Scientist: The target is a DUF4192 family protein from Bacillales.

Target sequence: MSISFFDTIVSLKCLNEIIVGDNVQDEKILIETFIKHALIAEQTQMTGDYKRGNKSNKALLAILDQLKQSSELATAVLDELFLHENSFVLYVCSIYAIIVDYRRADAVKMLEKIAGIEQNNMTGFHAGIVLEQYESGELFKLYGVCK

Starting minibinder sequence: MYDINFLLSLHYLLKGRVSNAKIKYQLMKMIAKQDVEDIVKATKEKIGSELTDEEIEQLREIKEEVLKNQ

Backbone model:
């Protein structure tokens, strides 16, 4: 018997820890990366540092691509992001929830809230545009999803 | 890569669809801090549209107006 029962158990535990650890690490990393880059994008919108803002928006879109490919990941990440306090984080989270078809009614209500409360700032203005693009169906084309 | 929301907002501004004065001025300041050629490239890449020569000239006029008032 060339493989012991303990060696098999350790191997299975190691594989499970890698898979579970990678999934938990991926979710946590994605949430932290999302929040970081959303806050940078908000700040650069105000300061006009468009090169830094564009880099952050690229990172956010890479997160969206991952959420499109896994409903389990999308659920875990978006549920946590919906609890965030910052309106710009909630704004981007709501767009991504619409695009991946997760809690879409909640996302629409959040965008309506942001557009109504923040009428004199850029985030509220963007939320209004996004709602118009959603109603027309153009939002999905802009984010690379067929209707 | 430019933010899709900025590019859409710029389109609204150029079409005269931004009535809020604070938002309009903020958008003009954002335009003034960017290269017009980069905006043109990004609009084609991200929105799938080409800005007209008139729209490009409007962007240059906006930049000039903002810088003149600083």
């Amino acid at each position: 018997m060339s493989i012991s029962f303990f060696d098999t158990i350790v191997s299975l535990k190691c594989l499970n820890e890698i898979i579970v650890g990678d999934n938990v690490q991926d979710e946590k990393i994605l949430i932290e990366t999302f929040i970081k880059h959303a806050l940078i994008a908000e700040q650069t919108q105000m300061t006009g540092d468009y090169k830094r803002g564009n880099k952050s928006n690229k990172a956010l879109l890479a997160i969206l691509d991952q959420l499109k490919q896994s409903s389990e990941l999308a659920t875990a990440v978006l549920d946590e992001l919906f609890l965030h306090e910052n309106s710009f984080v909630l704004y981007v989270c709501s767009i991504y929830a619409i695009i991946v078809d997760y809690r879409r009614a909640d996302a629409v209500k959040m965008l309506e809230k942001i557009a109504g409360i923040e009428q004199n700032n850029m985030t509220g203005f963007h939320a209004g545009i996004v709602l118009e693009q959603y109603e027309s169906g153009e939002l999905f084309k802009l984010y690379g999803v067929c209707k | 890569m430019y933010d899709i929301n900025f590019l859409l907002s710029l389109h609204y501004l150029l079409k005269g669809r931004v009535s809020n004065a604070k938002i309009k001025y903020q958008l003009m300041k954002m335009i003034a801090k960017q290269d017009v050629e980069d905006i043109v490239k990004a609009t084609k890449e991200k929105i799938g549209s080409e800005l007209t020569d008139e729209e490009i000239e409007q962007l240059r006029e906006i930049k000039e107006e903002v810088l003149k008032n600083q």

Colleague: Every structure and binding effect we discuss is a computed prediction, not a measurement.

Scientist: What happens with N5V and Y12R, both in the binder's first helix?

Colleague: The variant scores above the start and becomes the working design. V5 gives up asparagine's hydrogen bond to target Y91 and settles against target H126, I129 and V130, a largely nonpolar patch that plausibly suits valine. R12 turns tyrosine's hydrogen bond with target E132 into a salt bridge while still touching I129. Either mutation could account for the gain.

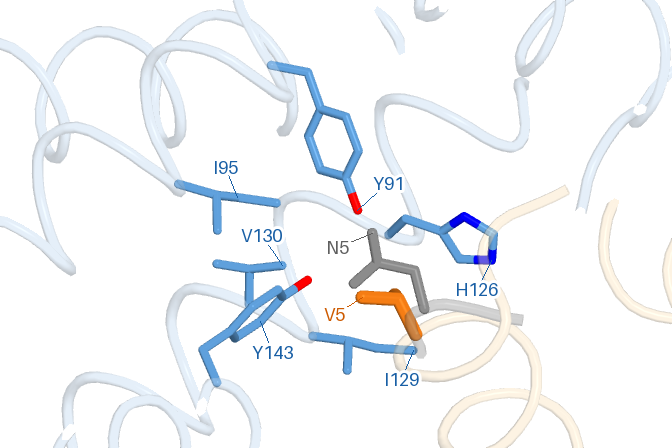
N5V near target Y91, H126, I129 and V130, with the old side chain gray, the new one orange and target residues blue. Throughout, dashed lines are the polar contacts of just the one model drawn; some don't hold up in repeat predictions, and the text doesn't count them.

Scientist: And L8Q in the first helix with I23A in the second?

Colleague: They are expected to hurt badly. In the working design, L8 lies against target I129 and Q133, and I23 against target N121, M122 and F125. The variant cannot be placed reliably, so its contacts are unknown. Making one hydrophobic side chain polar and shortening another probably removes important packing.

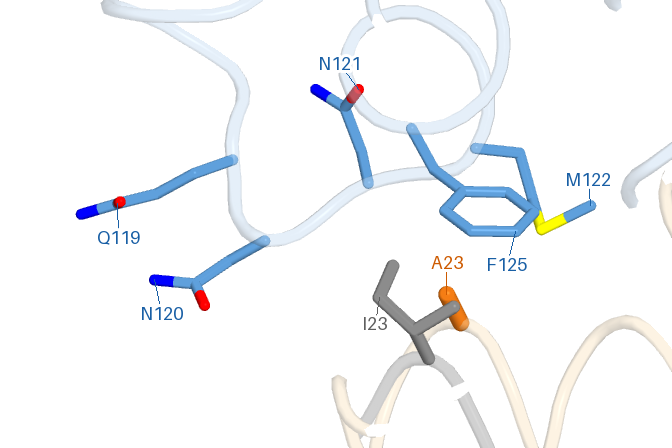
I23A beside target N121, M122 and F125.

Scientist: What about R12M together with K33N?

Colleague: The modelled interaction is essentially unchanged, so neither is kept. M12 loses the salt bridge to target E132 but preserves contact with target F125 and I129. In the second helix, N33 meets target G48 as lysine does. The salt bridge seems dispensable here, although a regained contact between binder Y2 and target N54 might compensate.

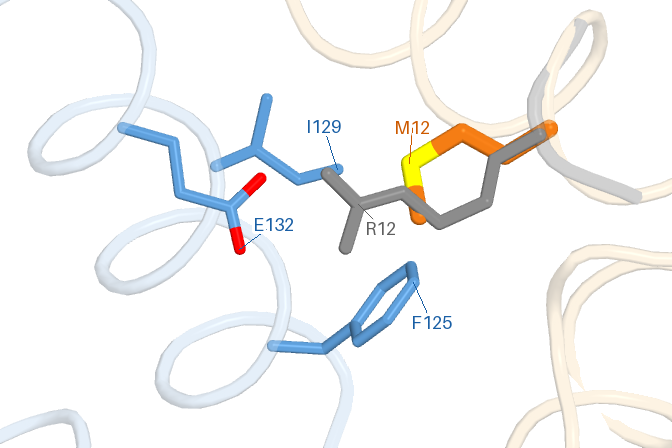
R12M with target F125, I129 and E132.

Scientist: Suppose we combine Y2R, in the binder's opening loop, with I23E.

Colleague: The calculation strongly disfavors that, and finds no trustworthy bound arrangement. Y2 only grazes target N57, whereas I23 rests on the hydrophobic target residues M122 and F125. Burying a carboxylate there would be costly. Position 23 is thus a suspect again, though neither variant changes it alone.

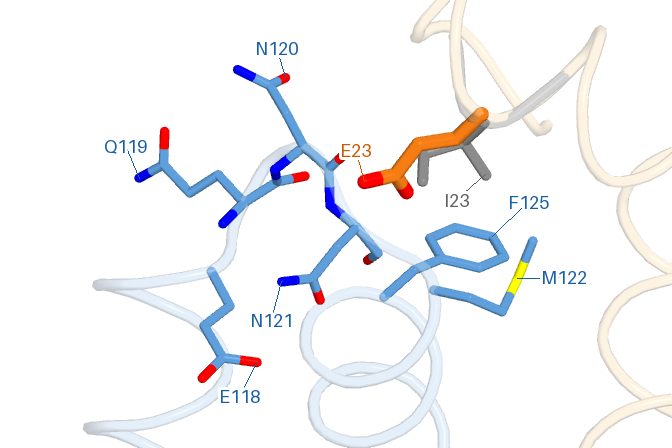
I23E, overlaid on the earlier design's pose, near target N121, M122 and F125.

Scientist: How do D3F and V5D fare?

Colleague: They score below the working design. In the opening loop, D3 hardly reaches the target, while F3 leans on target Y50 and N54. D5 forms a hydrogen bond to target Y91 but abandons valine's contacts with I129 and V130. That lost nonpolar packing may outweigh the additions.

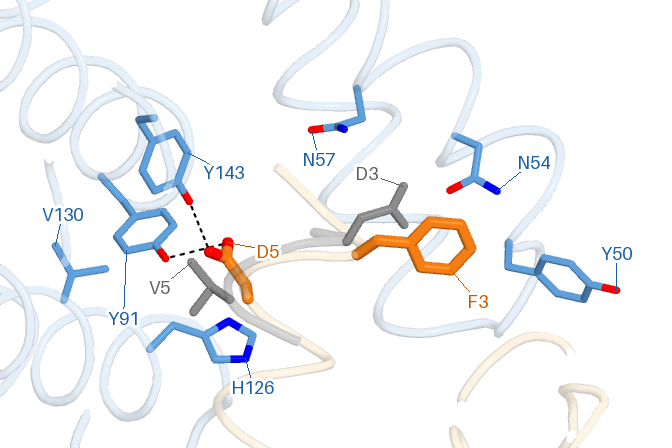
V5D and D3F among target Y50, N54, Y91, H126 and V130.

Scientist: What does V5D do by itself?

Colleague: It is predicted to diminish binding. Again, aspartate bonds to target Y91 and loses target I129 and V130. The starting asparagine makes the same contacts, which suggests that covering this nonpolar patch is worth more than the hydrogen bond. Aspartate may also pay for shedding the water around its charge.

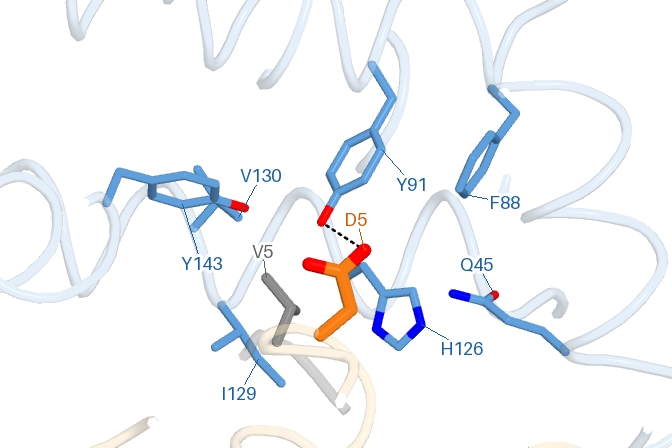
V5D surrounded by target Y91, H126, I129 and V130.

Scientist: And the loop mutations D3E and Q34H?

Colleague: The variant scores level with the working design, which stays as it is. The longer E3 reaches target Q45 and Y91 to form hydrogen bonds, and H34 keeps glutamine's contact with target Y50. Such bonds may bring little because they replace bonds to water.

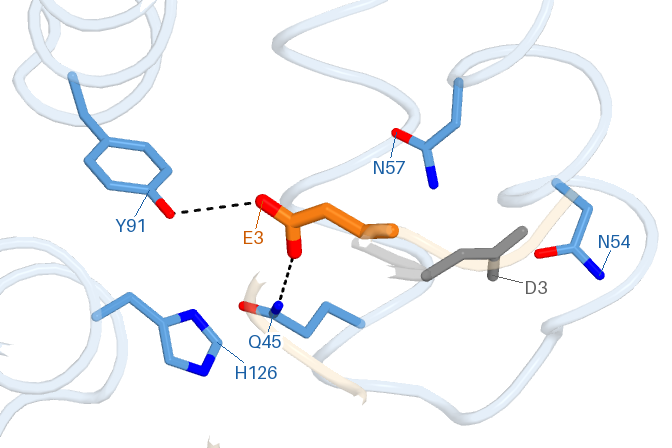
D3E near target Q45, N54, N57 and Y91.

Scientist: What comes of F6Y in the first helix plus L27F in the second?

Colleague: The modelled interaction gets weaker. Y6 presses on target H126, which phenylalanine only brushes, and F27 adds target F125 to leucine's contact with M122. These added contacts don't explain the decline. Crowding is possible, but neither mutation can be singled out.

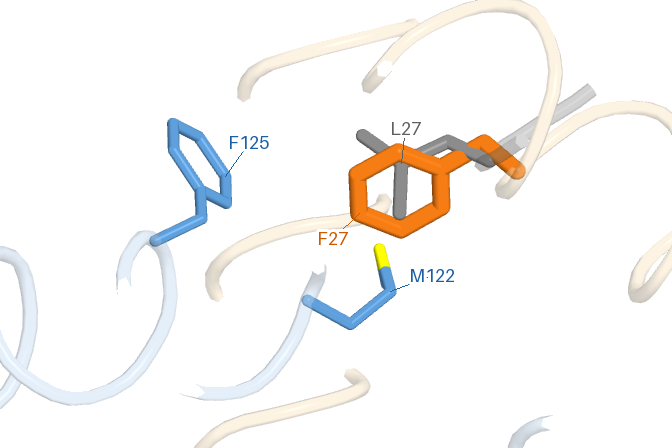
L27F next to target M122 and F125.

Scientist: How about N20H with M30L?

Colleague: They are expected to make little difference and aren't adopted. H20, in the loop between the first two helices, retains the hydrogen bond to target N120 and also rests against it. L30, in the second helix, touches target Q45 just as methionine does. Both seem to do their predecessors' jobs.

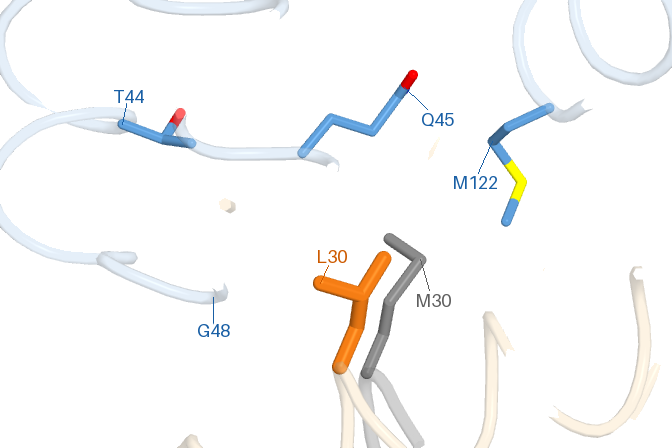
M30L with target T44, Q45, G48 and M122.

Scientist: What is the effect of S9F in the first helix?

Colleague: It scores far below the working design. Serine fits against target F125 and hydrogen-bonds to H126. Phenylalanine touches target M122, F125, H126 and I129, but the hydrogen bond disappears, and binder V18 and L27 lose their respective contacts with target F125 and M122. The ring probably acts as a wedge where there is room only for something small.

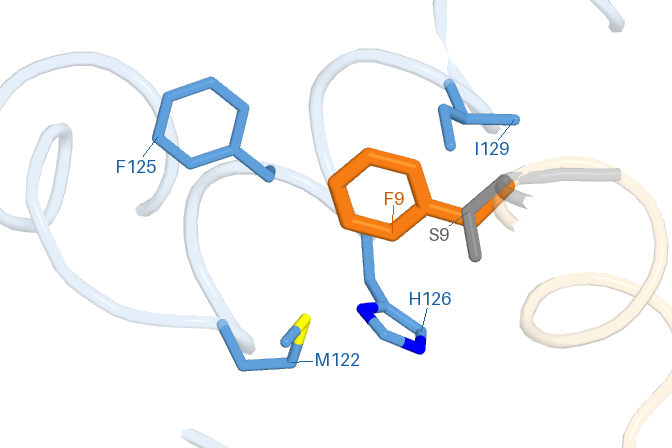
S9F amid target M122, F125, H126 and I129.

Scientist: And Y2S paired with D38I, in the third helix?

Colleague: The calculation has no real preference, so the working design stands. Position 2 merely skims target N57 with either side chain, and I38 replaces aspartate's hydrogen bond to target Y50 with nonpolar contact. A tyrosine offers both a hydroxyl and a ring, which may let it accept either partner.

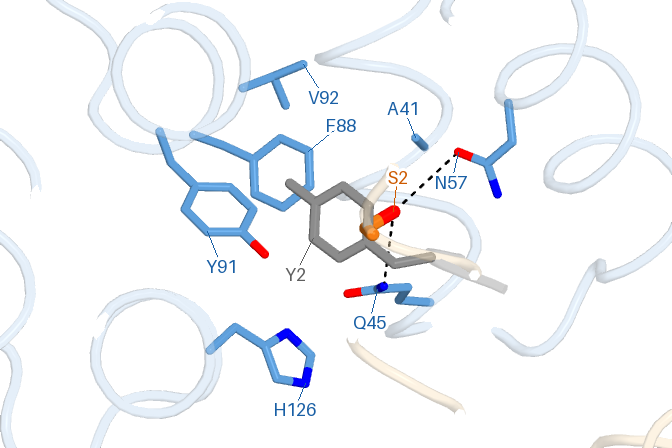
Y2S in the vicinity of target Q45, N57, F88 and Y91.

Scientist: What does M30Q do?

Colleague: It is predicted to boost binding, and it joins the working design. Glutamine preserves methionine's contact with target Q45 and adds a hydrogen bond to that residue's backbone. Neither methionine nor leucine has the side-chain amide for this. The likely advantage is that the bond comes without sacrificing packing, unlike the trade made by V5D.

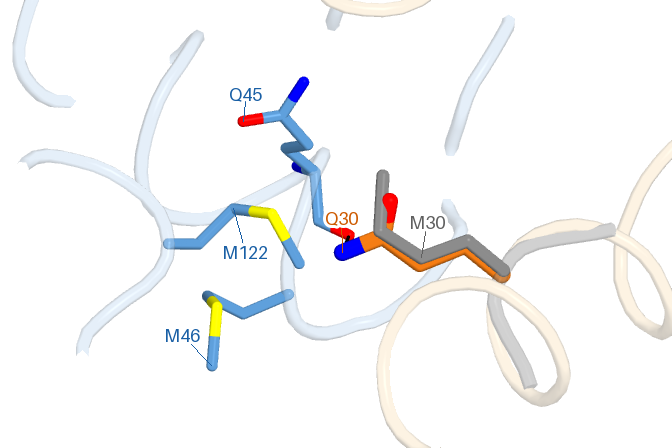
M30Q beside target Q45, M46 and M122.

Scientist: What about I47V in the third helix?

Colleague: That is expected to hurt. Isoleucine sits against target L142, while valine, a carbon shorter, scarcely reaches it. Binder F6 gains contact with target H126, but apparently not enough to make up for the hydrophobic contact lost.

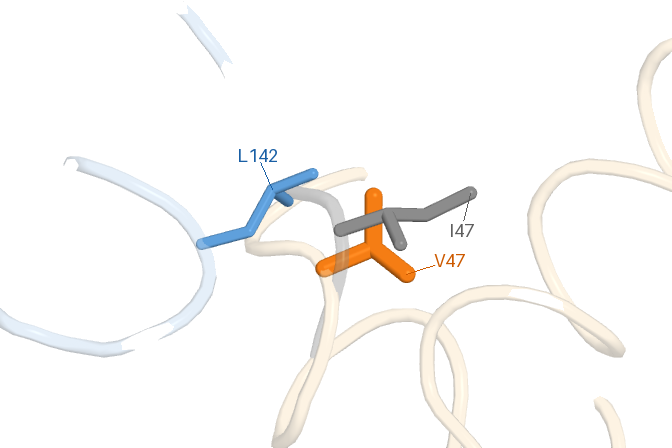
I47V opposite target L142.

Scientist: How does L10I with Q34A compare?

Colleague: It scores about the same and isn't carried forward. Position 10, in the first helix, has no lasting contact with the target either way. A34 loses glutamine's contact with target Y50, which suggests that contact matters little. Binder I47 also slips off target L142, while binder R12 gains contact with target F125, perhaps offsetting the losses.

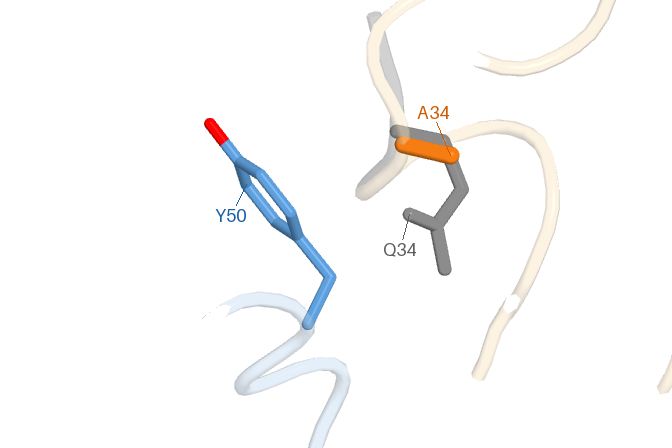
Q34A alongside target Y50.

Scientist: And if I47V comes with R17E?

Colleague: The pair is disfavored by the calculation. Once more, valine all but loses isoleucine's contact with target L142. Position 17, in the loop after the first helix, doesn't consistently engage the target with either charge. Since I47V alone scores lower, this says little about R17E.

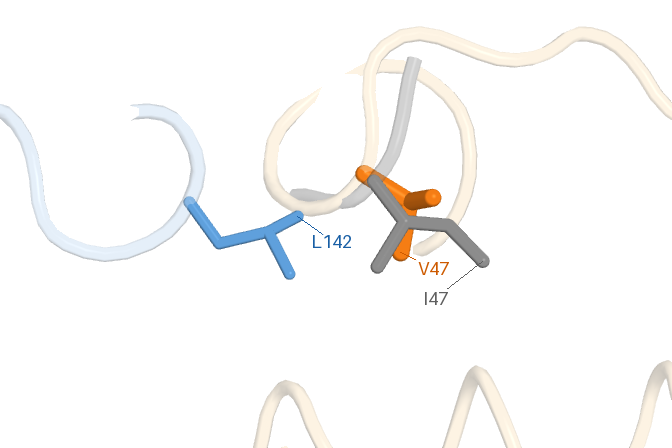
I47V with target L142.

Scientist: Back in the first helix, how does V5Y fare?

Colleague: It is predicted to diminish binding sharply. Tyrosine touches target H126, I129 and V130 just as valine does, but binder I4 loses contact with target Y143, and binder I47 with target L142. The large ring probably props the binder away from these neighbors. Taken with asparagine and aspartate, this suggests that position 5 calls for a side chain both compact and nonpolar.

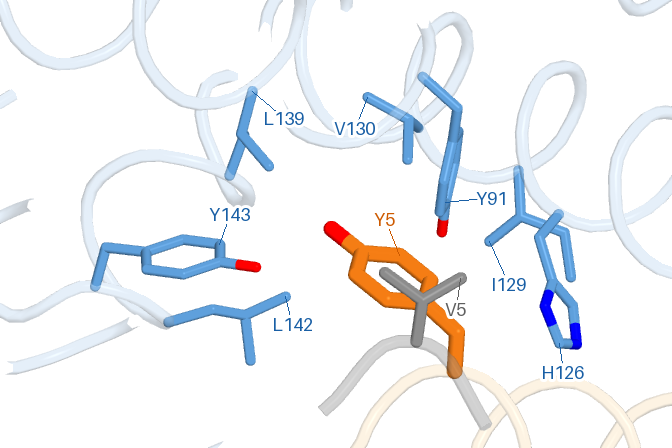
V5Y among target H126, I129, V130, L142 and Y143.

Scientist: Then what about R17E with Q26M, in the second helix?

Colleague: Together they weaken the modelled interaction. E17 still has no stable partner on the target, and M26 touches target M122 as glutamine does. Elsewhere, binder S9 loses its hydrogen bond to target H126. That may contribute, but the contacts don't reveal which mutation is responsible.

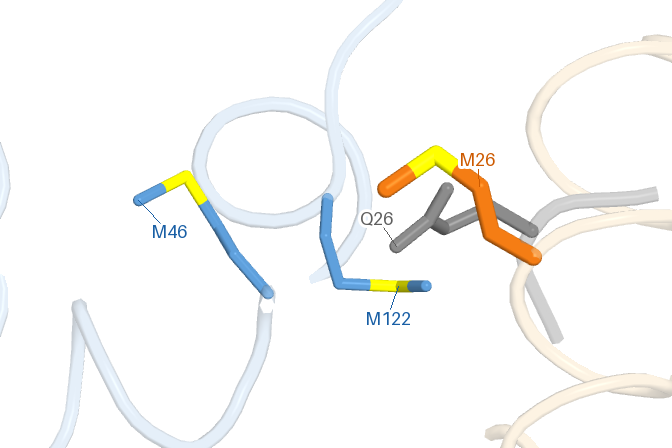
Q26M near target M46 and M122.

Scientist: What happens with A21G in the second helix and K46Q in the third?

Colleague: The calculation favors them, and both enter the working design. Their own contacts offer no explanation: position 21 has no persistent target contact, and position 46 only grazes target L142 before and after. However, the backbone of binder D35 gains a hydrogen bond to target Y50, and binder D38 now nestles against that tyrosine. A subtle shift in the binder's seating might be the cause.

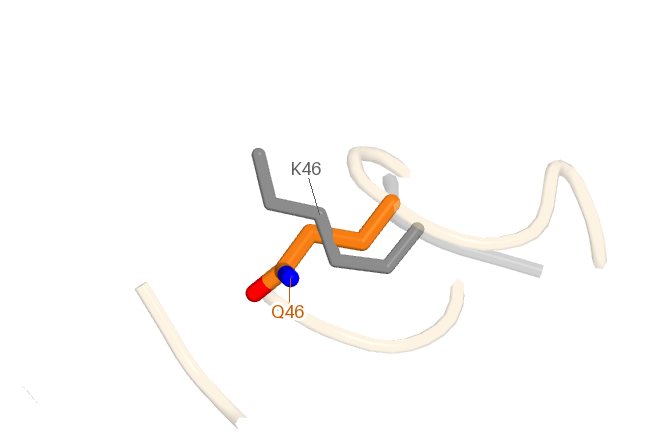
K46Q, with no target residue close enough to be drawn.

Scientist: And Q26M combined with Q34A?

Colleague: Predicted binding hardly moves, so neither is kept. M26 adds target N121 to its contact with M122, and A34 still touches target Y50. Binder F6 gains contact with target Q45 and Y50, and binder Q30 trades its bond to the Q45 backbone for one from its own backbone to Y50. Binder D35 and D38 lose their hydrogen bonds to Y50, so gains and losses may cancel. Tolerance of Q26M here casts some suspicion on R17E in the earlier pairing.

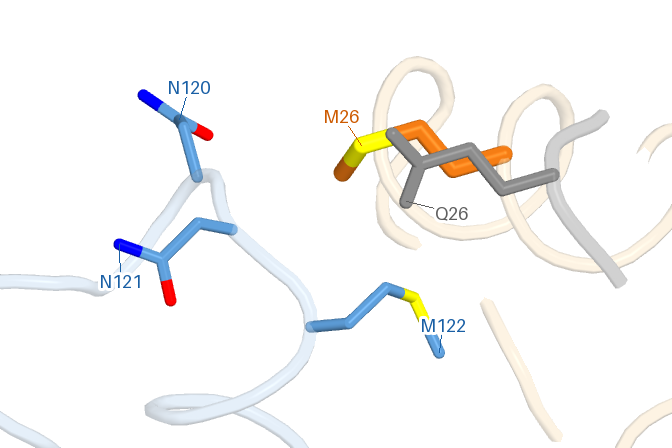
Q26M beside target N120, N121 and M122.

Scientist: Which design is best overall?

Colleague: The one carrying N5V, Y12R, A21G, M30Q and K46Q. It scores far above the start, and its interface is predicted with confidence.

Final sequence: MYDIVFLLSLHRLLKGRVSNGKIKYQLMKQIAKQDVEDIVKATKEQIGSELTDEEIEQLREIKEEVLKNQ

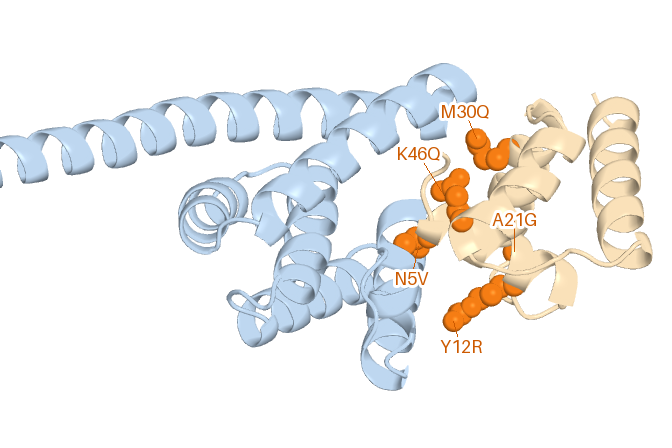
The whole final complex, with the target pale blue, the binder pale orange and side chains that differ from the start as orange spheres.

Scientist: So what does this target want from a binder?

Colleague: The predictions favor closely fitted nonpolar side chains along the target surface formed by M122, F125, I129, V130 and L142. On the binder, that means valine at 5, isoleucine's full reach at 47, and probably hydrophobic residues at 8 and 23, although those two change only in paired mutations.

They also favor polar groups that bond without giving up fit: a small serine at binder position 9 for target H126, and glutamine at 30 for the backbone of target Q45. Binder R12 pairs with target E132, though methionine appears tolerated there, and binder positions 2, 20, 33, 34 and 38 seem accommodating.

They disfavor aromatic bulk at binder positions 5 and 9, aspartate at 5, shortening at 47, and probably shrinking or charging 23. Extra contacts are no guarantee of a predicted gain, especially when they displace existing packing.